User: The target is a pyridoxamine 5'-phosphate oxidase family protein from Fibrobacter sp.

Target sequence: MTRHQVFALIEEMIDETSAAVLVTVDKEKLPHVRWVTPGCIGERQGAIFMVSGSQSAKVEQIRANPSAEMLFQTKTLDKILHVSGRINLLFNPSIRAETLECIGRNLHVFWKITPPESELVVLEFIISGAMLYVPQSGLRETVKFEAES

Starting antibody Fv, numbered sequentially along each chain: VH: DVQLQESGPSLVKPSQTLSLTCSVTGDSKRRFLISWIRKFPGNRLEYMGFVMPNGKAYYNPSLKSRISITRDTSKNQYYLDLNSVTTEDTATYYCANYSGRYWGQGTLVTVSA VL: DIVLTQSPATLSVTPGNSVSLSCRASQSINNNLHWYQQKSHESPRLLIKYASQLHSGIPSRFSGSGSGTDFTLSINSVETEDFGMYFCQQRLDGIHTFGGGTKLEIK

Predicted starting complex, target first:
């Protein structure tokens, strides 16, 4: 499984389910989990993008420890993808606008619960490794990404 | 297919408020970041500002005291208000999404007594 | 305030020849430079995004290059449908600015 195939699979799963699970670790090394709305930006390949309120618990946790994991799945659970990596917090207004346009179709619930005055931050998840699990066959295929320039 | 269409008056008197509407069709679920851009006689383009899906707007500093960009998510419509216009505000006004992939066809607004 | 300077203001070319259009930024904008075409009585059309990425549906005779402050739009083998105005745009900090434009006309 190549890096390109991992991102292609993530895009397929996002198109199908519009959601993923994000796991963060706080400064006391305790895990936290929630649903997020992920997206890919074609001009910014190699990362998965999300938005959050800048005062949220997950953002505080990421400031303290940028290590994270995400879980993607198909609707029928015939393919499950575990990804590990690190999250950069991006405050640039241009990338916020670009991210919101890219993933905004899937942000229905987020906009209902997020106050209009909330300051938003972009979560840029940089993948360092992935594991594909196919439950019916028992296949487990792991790949680690090498750092590039 | 996503389509943007500007509407509003083509003639506005000096000192009045210019008010335009951008209607977005072809995708009822997506919430766009809508920009307003104008083209002056002589082909100079000016970016006026944009509004985010949460209603927060960002304005060109040269217009900040006179401009308001708002939206109505239930109608998928976006609004431009430009106060205290002068003849120098005569231009073709466009709405577009932030990345510039979708543009309206533009509406000429003349400010004249 | 980021100023974009386009040159030349007008470029006359015989169809079939190749041309290059210049855009210079007053400060570094990395790759946050985009190119638009506008024909008479039409809305702007996005050609190139992020300095060098061809927008979907744009012919491959168009290409972009540069980073930092100096950017170039190239048209290989100009066709009659390519005549019109060309604008560069920066998007570094949310409020865009545009260059003054280059008019591409038949020689």
């Amino acid at each position: 499984m190549t890096r390109h195939q991992v991102f292609a699979l993530i895009e397929e799963m996002i198109d199908e389910t519009s959601a993923a699970v994000l796991v963060t670790v706080d400064k006391e090394k305790l895990p936290h989990v929630r649903w997020v709305t992920p997206g890919c930006i074609g001009e910014r390949q190699g990362a998965i993008f999300m938005v959050s309120g800048s005062q949220s618990a997950k953002v505080e946790q990421i400031r303290a420890n940028p290590s994270a994991e995400m879980l993607f799945q198909t609707k029928t659970l015939d393919k499950i993808l575990h990804v590990s990596g690190r999250i950069n917090l991006l405050f640039n207004p241009s990338i916020r606008a670009e991210t919101l346009e890219c993933i905004g179709r899937n942000l229905h619930v987020f906009w209902k619960i997020t106050p209009p005055e909330s300051e938003l931050v972009v979560l840029e998840f940089i993948i360092s490794g992935a594991m594909l699990y196919v439950p019916q066959s028992g296949l487990r295929e792991t790949v680690k990404f090498e750092a590039e320039s | 297919d996503v389509q943007l269409q500007e509407s509003g008056p083509s003639l506005v008197k000096p000192s009045q408020t210019l008010s335009l509407t951008c209607s977005v069709t072809g995708d009822s679920k997506r919430r766009f970041l809508i920009s307003w851009i104008r083209k002056f006689p002589g082909n100079r383009l000016e970016y006026m500002g944009f509004v985010m899906p949460n209603g927060k707007a960002y304005y060109n500093p040269s217009l900040k005291s006179r401009i308001s960009i708002t939206r109505d998510t239930s109608k998928n419509q976006y609004y431009l208000d430009l106060n205290s216009v002068t003849t120098e505000d005569t231009a073709t006004y466009y709405c577009a999404n932030y990345s510039g992939r979708y543009w309206g066809q533009g509406t000429l607004v003349t400010v004249s007594a | 305030d980021i100023v974009l300077t386009q040159s030349p203001a007008t470029l006359s070319v015989t169809p079939g020849n190749s041309v290059s259009l210049s855009c210079r930024a007053s400060q570094s904008i990395n790759n946050n430079l985009h190119w638009y075409q506008q024909k008479s009585h039409e809305s702007p059309r996005l050609l190139i995004k992020y300095a060098s990425q061809l927008h979907s549906g744009i012919p491959s005779r168009f290409s972009g290059s540069g980073s930092g402050t100096d950017f170039t739009l190239s048209i290989n083998s100009v066709e009659t449908e390519d005549f019109g105005m060309y604008f560069c745009q920066q998007r570094l900090d949310g409020i865009h600015t545009f260059g003054g434009g280059t008019k591409l006309e038949i020689k």

Reply: All structures and outcomes here are computational predictions, not measurements.

User: The first mutant has heavy-chain L to W at position 33, Y to H at position 58 and N to H at position 97, plus light-chain Q to D at position 53. The starting design has no reliable pose to show their contacts. Improvement or regression?

Reply: A predicted regression. The mutant has no reliable pose either, so contacts cannot explain it. The starting design remains the current lead.

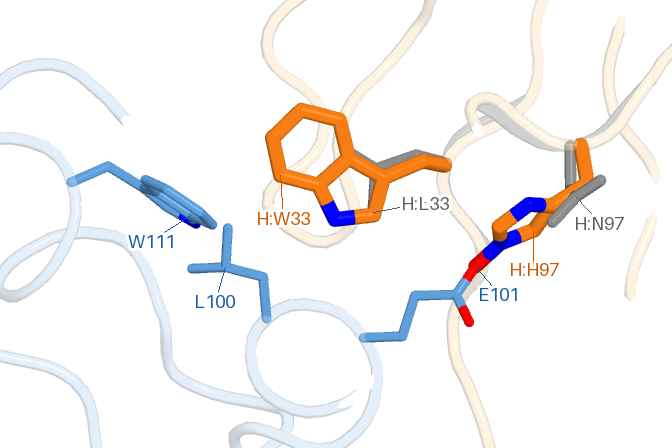
Heavy-chain L to W at position 33 and N to H at position 97 near target L100, E101 and W111, with the old binder laid onto the new pose (old side chains gray, new orange, target blue). Only one of the repeated predictions is pictured each time, with dashes for its possible hydrogen bonds; the discussion ignores those that don't recur across predictions.

User: Next come light-chain N to S at position 32 and G to L at position 94, also without known contacts. My claim is that this binds better. Agree or disagree?

Reply: Agree, it is predicted to bind far better and becomes the current lead. A defined pose emerges, with light-chain S32 grazing target N92 and light-chain L94 resting against target P93. Leucine plausibly gives the proline a nonpolar partner that glycine cannot, though neither replacement is tested alone.

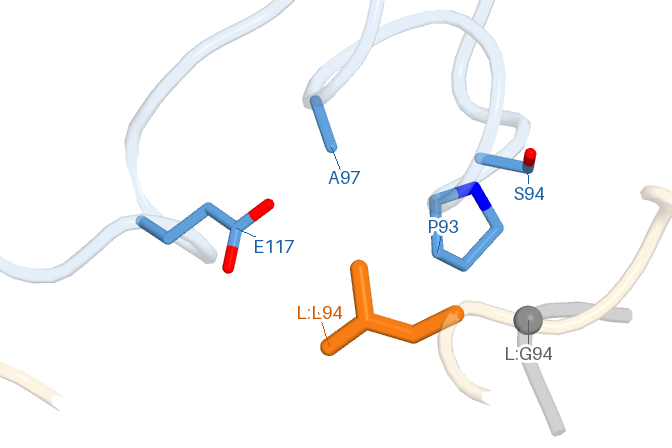
Light-chain G to L at position 94, with target P93, S94, A97 and E117.

User: Take heavy-chain L to R at position 33, Y to R at position 98 and S to T at position 99, plus light-chain L to S at position 92. The heavy-chain residues together cover target S94, A97, E98 and E101, while light-chain L92 skims target N92 to S94. Is recognition compromised?

Reply: Yes, severely in the prediction, and no dependable pose remains. Two arginines may be hard to fit where uncharged side chains lay against the target helix.

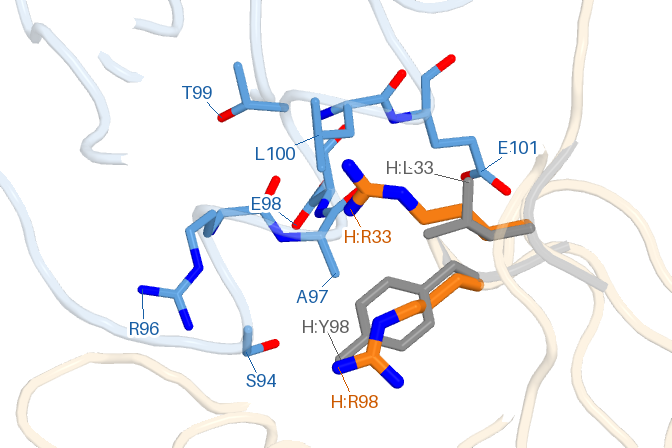
Heavy-chain L to R at position 33 and Y to R at position 98, laid onto the earlier pose near target S94, A97, E98 and E101.

User: What is the binding outcome of heavy-chain Y to G at position 98 alone? This CDR-H3 tyrosine lies against target S94, A97 and E98, with a backbone hydrogen bond to E101.

Reply: A large predicted reduction, and the pose becomes uncertain. Glycine removes the ring and loosens the backbone, suggesting that the tyrosine anchors the loop.

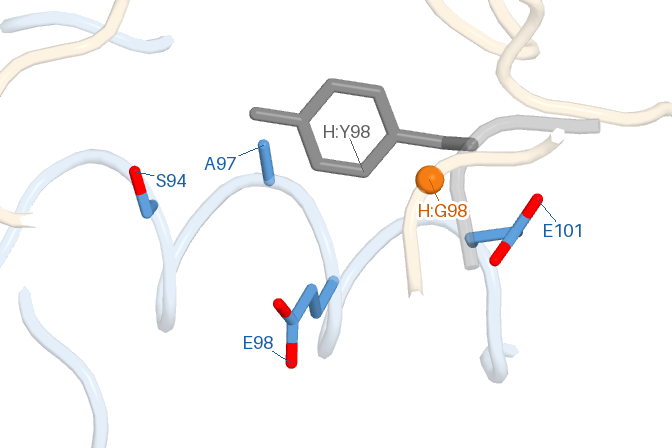
Heavy-chain Y to G at position 98, with target S94, A97, E98 and E101.

User: Now combine heavy-chain Y to S at position 98 with light-chain N to D at position 31, R to N at position 91 and H to L at position 96. Light-chain R91 and H96 hydrogen-bond to target S94, R91 also pairs with target E98, and N31 has no consistent contact. Better or worse?

Reply: Far worse, by prediction, with no clear pose. Losing the ring could be enough, although the lost polar side chains may contribute.

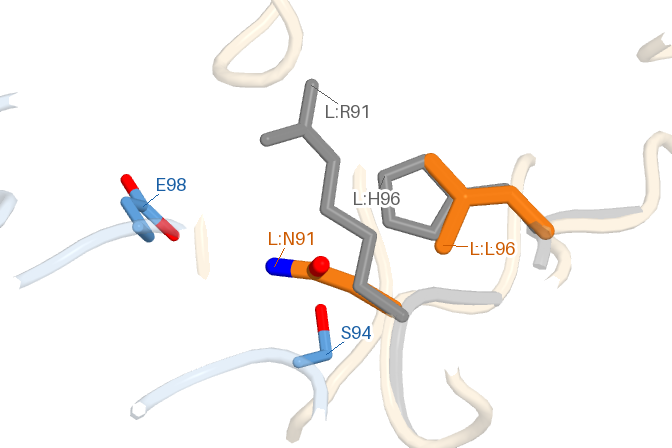
Light-chain R to N at position 91 and H to L at position 96, laid onto the earlier pose at target S94 and E98.

User: Heavy-chain F32 and N97 both touch target E101, and N97 hydrogen-bonds to it. I claim F to L at position 32 with N to L at position 97 improves binding. Agree?

Reply: Disagree; predicted binding is much worse and the pose is unresolved. Leucine's side chain cannot donate a hydrogen bond, which may leave the glutamate poorly satisfied, but the two replacements are not separated.

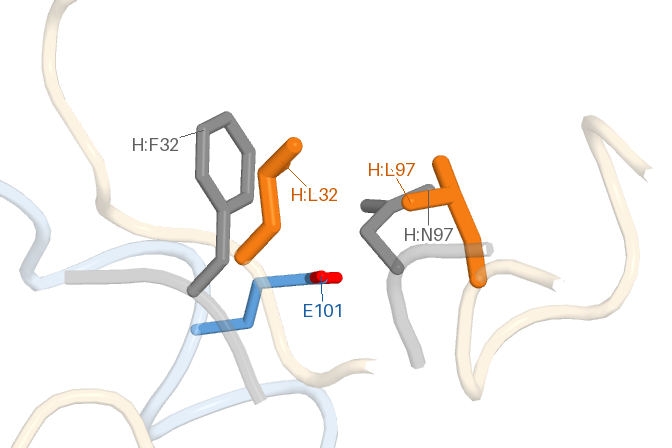
Heavy-chain F to L at position 32 and N to L at position 97, with target E101.

User: Does heavy-chain Y to R at position 98, by itself, compromise recognition? The ring it replaces spans target S94, A97 and E98.

Reply: Yes, predicted recognition falls sharply, leaving no trustworthy pose. Even beside glutamates, a flexible positive chain seems unable to stand in for a flat ring.

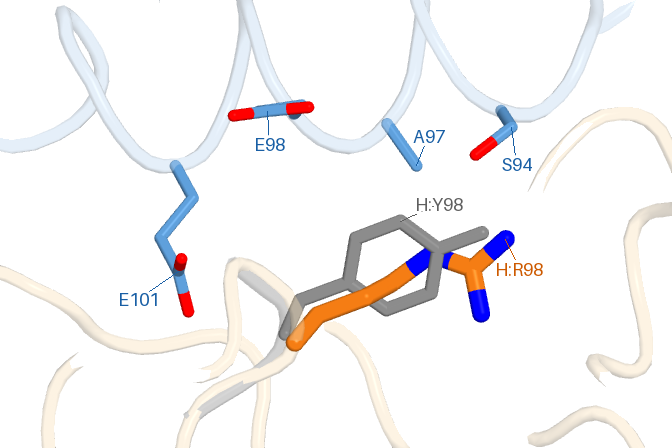
Heavy-chain Y to R at position 98, laid onto the earlier pose at target S94, A97, E98 and E101.

User: Consider heavy-chain K to Y at position 29, N to R at position 97 and S to M at position 99, plus light-chain L to E at position 94. In order, the old residues graze target R105, bond to E101, touch E98 and E101, and rest on P93. What happens to binding?

Reply: A large predicted drop, without a settled pose. Longer side chains may crowd CDR-H3, and glutamate is probably a poor partner for the proline.

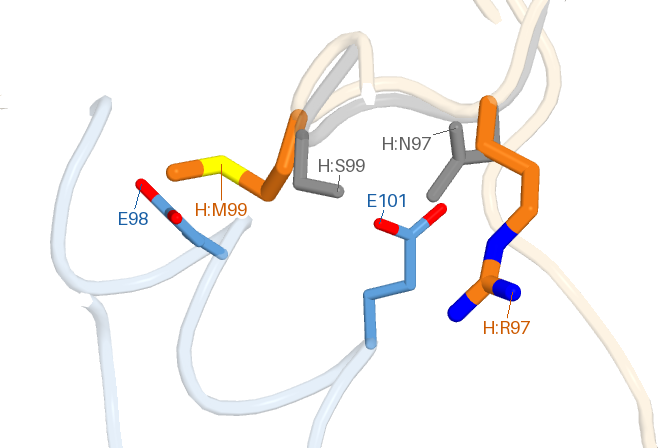
Heavy-chain N to R at position 97 and S to M at position 99, laid onto the earlier pose at target E98 and E101.

User: How about heavy-chain M to A at position 52 with light-chain R to N at position 91? The methionine contacts target W111, and the arginine binds target S94 and E98. Improvement or regression?

Reply: A predicted regression. Heavy-chain A52 loses W111, and light-chain N91 keeps the backbone bond to S94 but not the salt bridge. Heavy-chain Y98 also loses target E98, and light-chain H96 its bond to S94. New contacts from light-chain K49 and H55 to the target's acidic residues apparently fail to compensate.

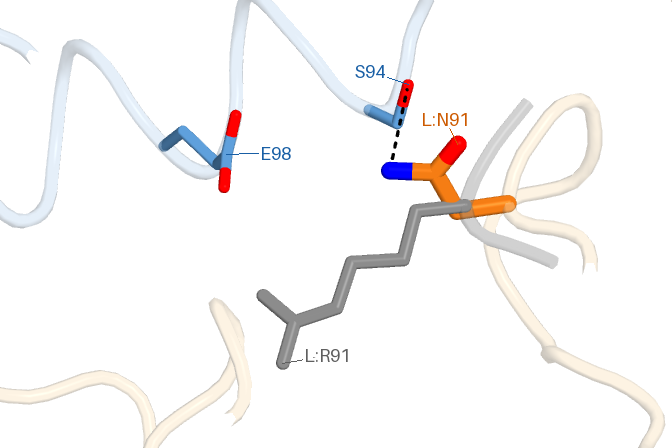
Light-chain R to N at position 91, with target S94 and E98.

User: Heavy-chain Y58 hydrogen-bonds to target E117. My claim is that Y to R at position 58 binds better. Agree?

Reply: Disagree; it is predicted to be about equal, so the current lead stays. Arginine forms a salt bridge with E117, perhaps merely trading one polar contact for another.

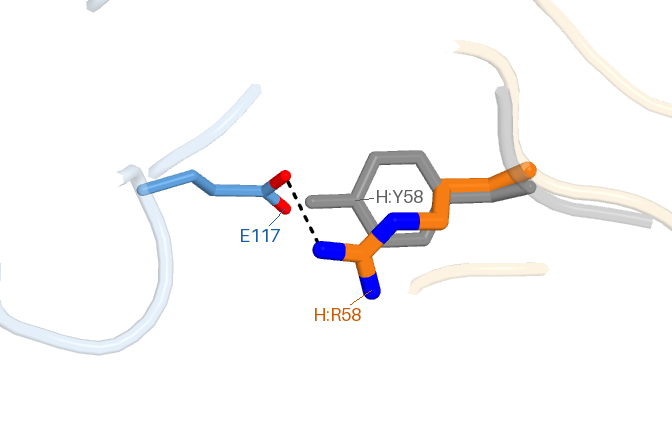
Heavy-chain Y to R at position 58, with target E117.

User: Heavy-chain K29, in CDR-H1, only brushes target R105. Does K to H at position 29 hurt recognition?

Reply: No, predicted recognition improves, and this becomes the current lead. The histidine lightly touches target G104 and R105. Such faint contacts explain little, though removing a positive charge near the arginine may help.

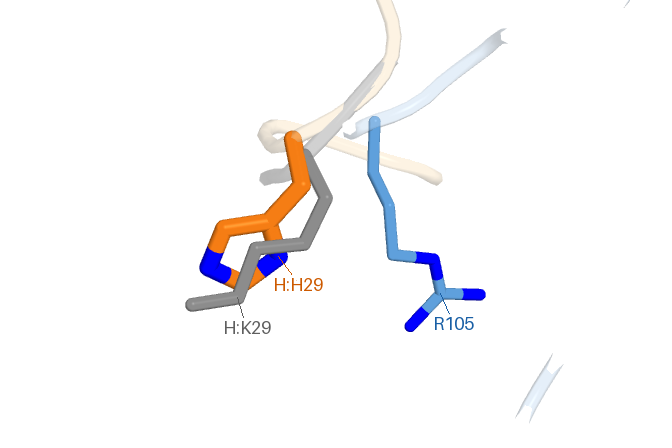
Heavy-chain K to H at position 29, with target R105.

User: Next is heavy-chain Y to F at position 98, with light-chain S to Y at position 32, Q to N at position 53 and L to E at position 92. The tyrosine lies on the helix, here also hydrogen-bonding to target S94. Light-chain Q53 contacts target R44, while S32 and L92 graze target N92. What is the outcome?

Reply: A predicted improvement, and all four replacements enter the current lead. Heavy-chain F98 keeps the packing and backbone bond, so the hydroxyl looks dispensable. Light-chain Y32 covers target N92 and I95, N53 meets target E43, and E92 makes a backbone bond to target N92. Heavy-chain R31 and L33 also reach target W111, although heavy-chain R30 now sits near the like-charged target R105. Broader packing may explain the gain, which no single replacement can claim.

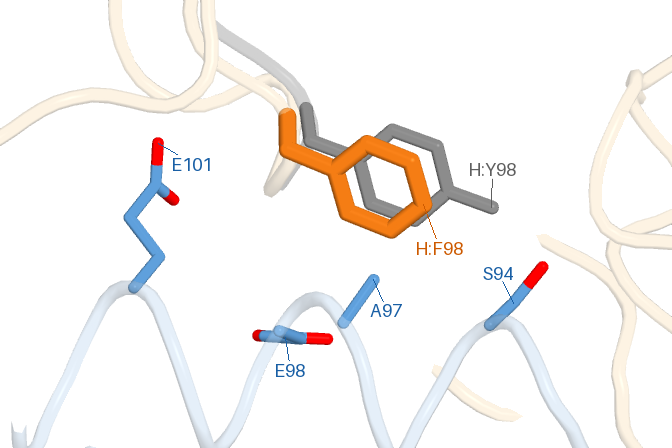
Heavy-chain Y to F at position 98, with target S94, A97, E98 and E101.

User: Try heavy-chain F to A at position 32, M to I at position 52 and F to I at position 98, plus light-chain Y to R at position 50. The heavy-chain residues touch target E101, W111 and the helix face, respectively. Light-chain Y50 lies against target R44 and I95 and bonds to E98. Better or worse?

Reply: Much worse in the prediction, with no convincing pose. Removing these aromatic rings probably strips away packing, and the new arginine may repel target R44.

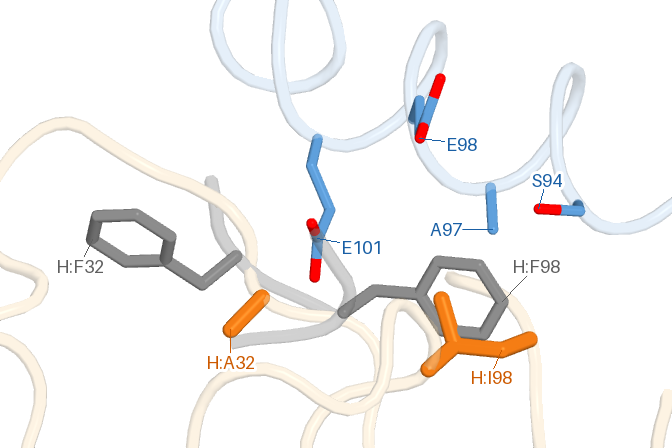
Heavy-chain F to A at position 32 and F to I at position 98, with target S94, A97, E98 and E101.

User: I claim heavy-chain Y to E at position 58, replacing the hydrogen-bond partner of target E117, improves binding. Agree?

Reply: Disagree; the prediction is about equal, and it is not kept. The glutamate sits near the like-charged E117, while light-chain R91 gains a salt bridge to target E98. Since either charge is tolerated, position 58 probably contributes little.

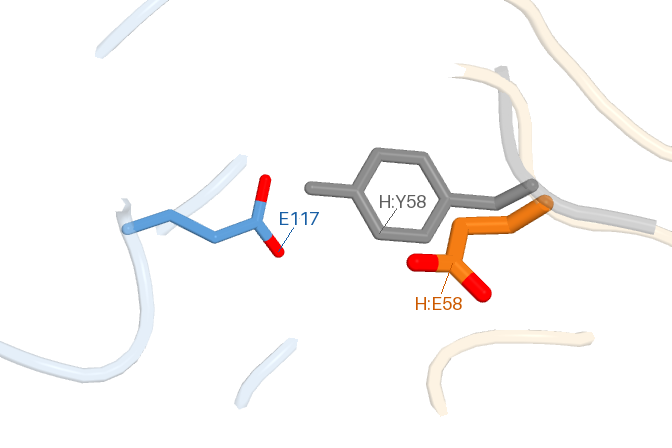
Heavy-chain Y to E at position 58, with target E117.

User: Take heavy-chain F to N at position 98, with light-chain Y to G at position 32, S to K at position 56 and R to Y at position 91. In order, the old residues lie on the helix, cover target N92 and I95, graze E43, and bond through the backbone to N92 and S94. Does recognition suffer?

Reply: Yes, it is predicted to suffer greatly, and the pose is no longer reliable. This fits the earlier losses of the ring at heavy-chain position 98, though the other replacements may share responsibility.

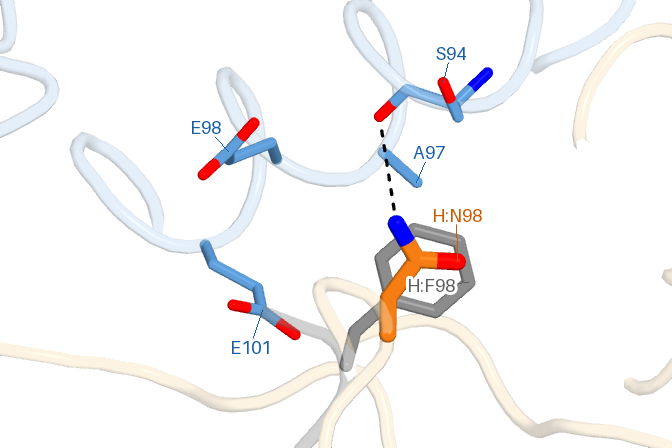
Heavy-chain F to N at position 98, with target S94, A97, E98 and E101.

User: What comes of heavy-chain M to R at position 52, where methionine rests on target W111?

Reply: A predicted reduction. Arginine still touches W111 and adds a salt bridge to target E117, but heavy-chain R31 loses W111, and light-chain K49 and N53 stop packing against target E43. The new charge pair may pull the binder out of its better fit.

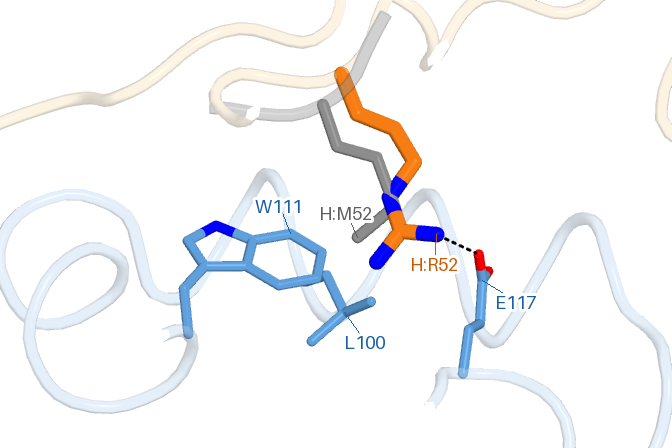
Heavy-chain M to R at position 52, with target L100, W111 and E117.

User: Consider heavy-chain R to K at position 31 with light-chain H to Y at position 55. The arginine contacts target R105 and W111, and the histidine hydrogen-bonds to target E43. Improvement or regression?

Reply: Neither; it is predicted to perform on par, so the current lead stands. The lysine touches target G104 and R105, and the tyrosine meets E43 without the hydrogen bond. Heavy-chain L33 loses W111 while heavy-chain N54 gains a bond to target T114, so the changes may cancel.

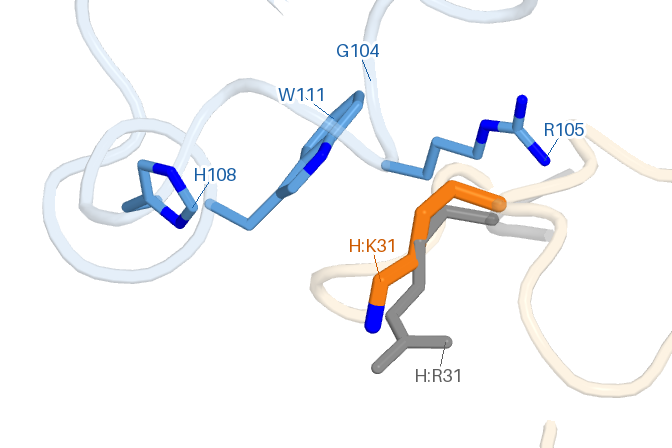
Heavy-chain R to K at position 31, with target G104, R105, H108 and W111.

User: Which design is best overall, and what does this target want?

Reply: The best carries heavy-chain H29 and F98 with light-chain Y32, N53, E92 and L94. It is predicted to bind far better than the start, with a moderately confident interface.

Final sequence: VH: DVQLQESGPSLVKPSQTLSLTCSVTGDSHRRFLISWIRKFPGNRLEYMGFVMPNGKAYYNPSLKSRISITRDTSKNQYYLDLNSVTTEDTATYYCANFSGRYWGQGTLVTVSA VL: DIVLTQSPATLSVTPGNSVSLSCRASQSINNYLHWYQQKSHESPRLLIKYASNLHSGIPSRFSGSGSGTDFTLSINSVETEDFGMYFCQQREDLIHTFGGGTKLEIK

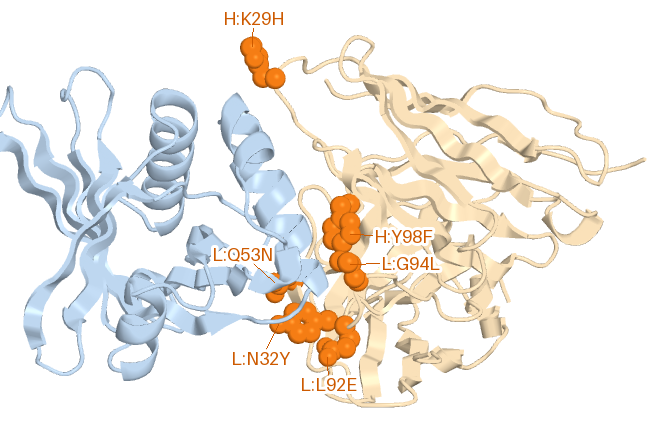
The whole final complex, with the target pale blue, the binder pale orange and side chains that differ from the start as orange spheres.

The predictions favor covering the target helix from P93 to E101. The clearest requirement is an aromatic ring at heavy-chain position 98, against target S94, A97 and E98. Around it, heavy-chain N97 and the backbones of positions 33, 98 and 99 hydrogen-bond to target E101. On less direct evidence, the predictions favor light-chain leucine at 94 against target P93, tyrosines at 32 and 50 against target I95, and polar groups facing target S94, E98 and E43.

At the edges, heavy-chain position 52 prefers methionine to arginine beside target W111, position 29 prefers histidine to lysine near target R105, and position 58 tolerates either charge. The predictions argue against removing the central ring, putting long side chains at heavy-chain 97 and 99, or chasing salt bridges to target E117 at the expense of packing.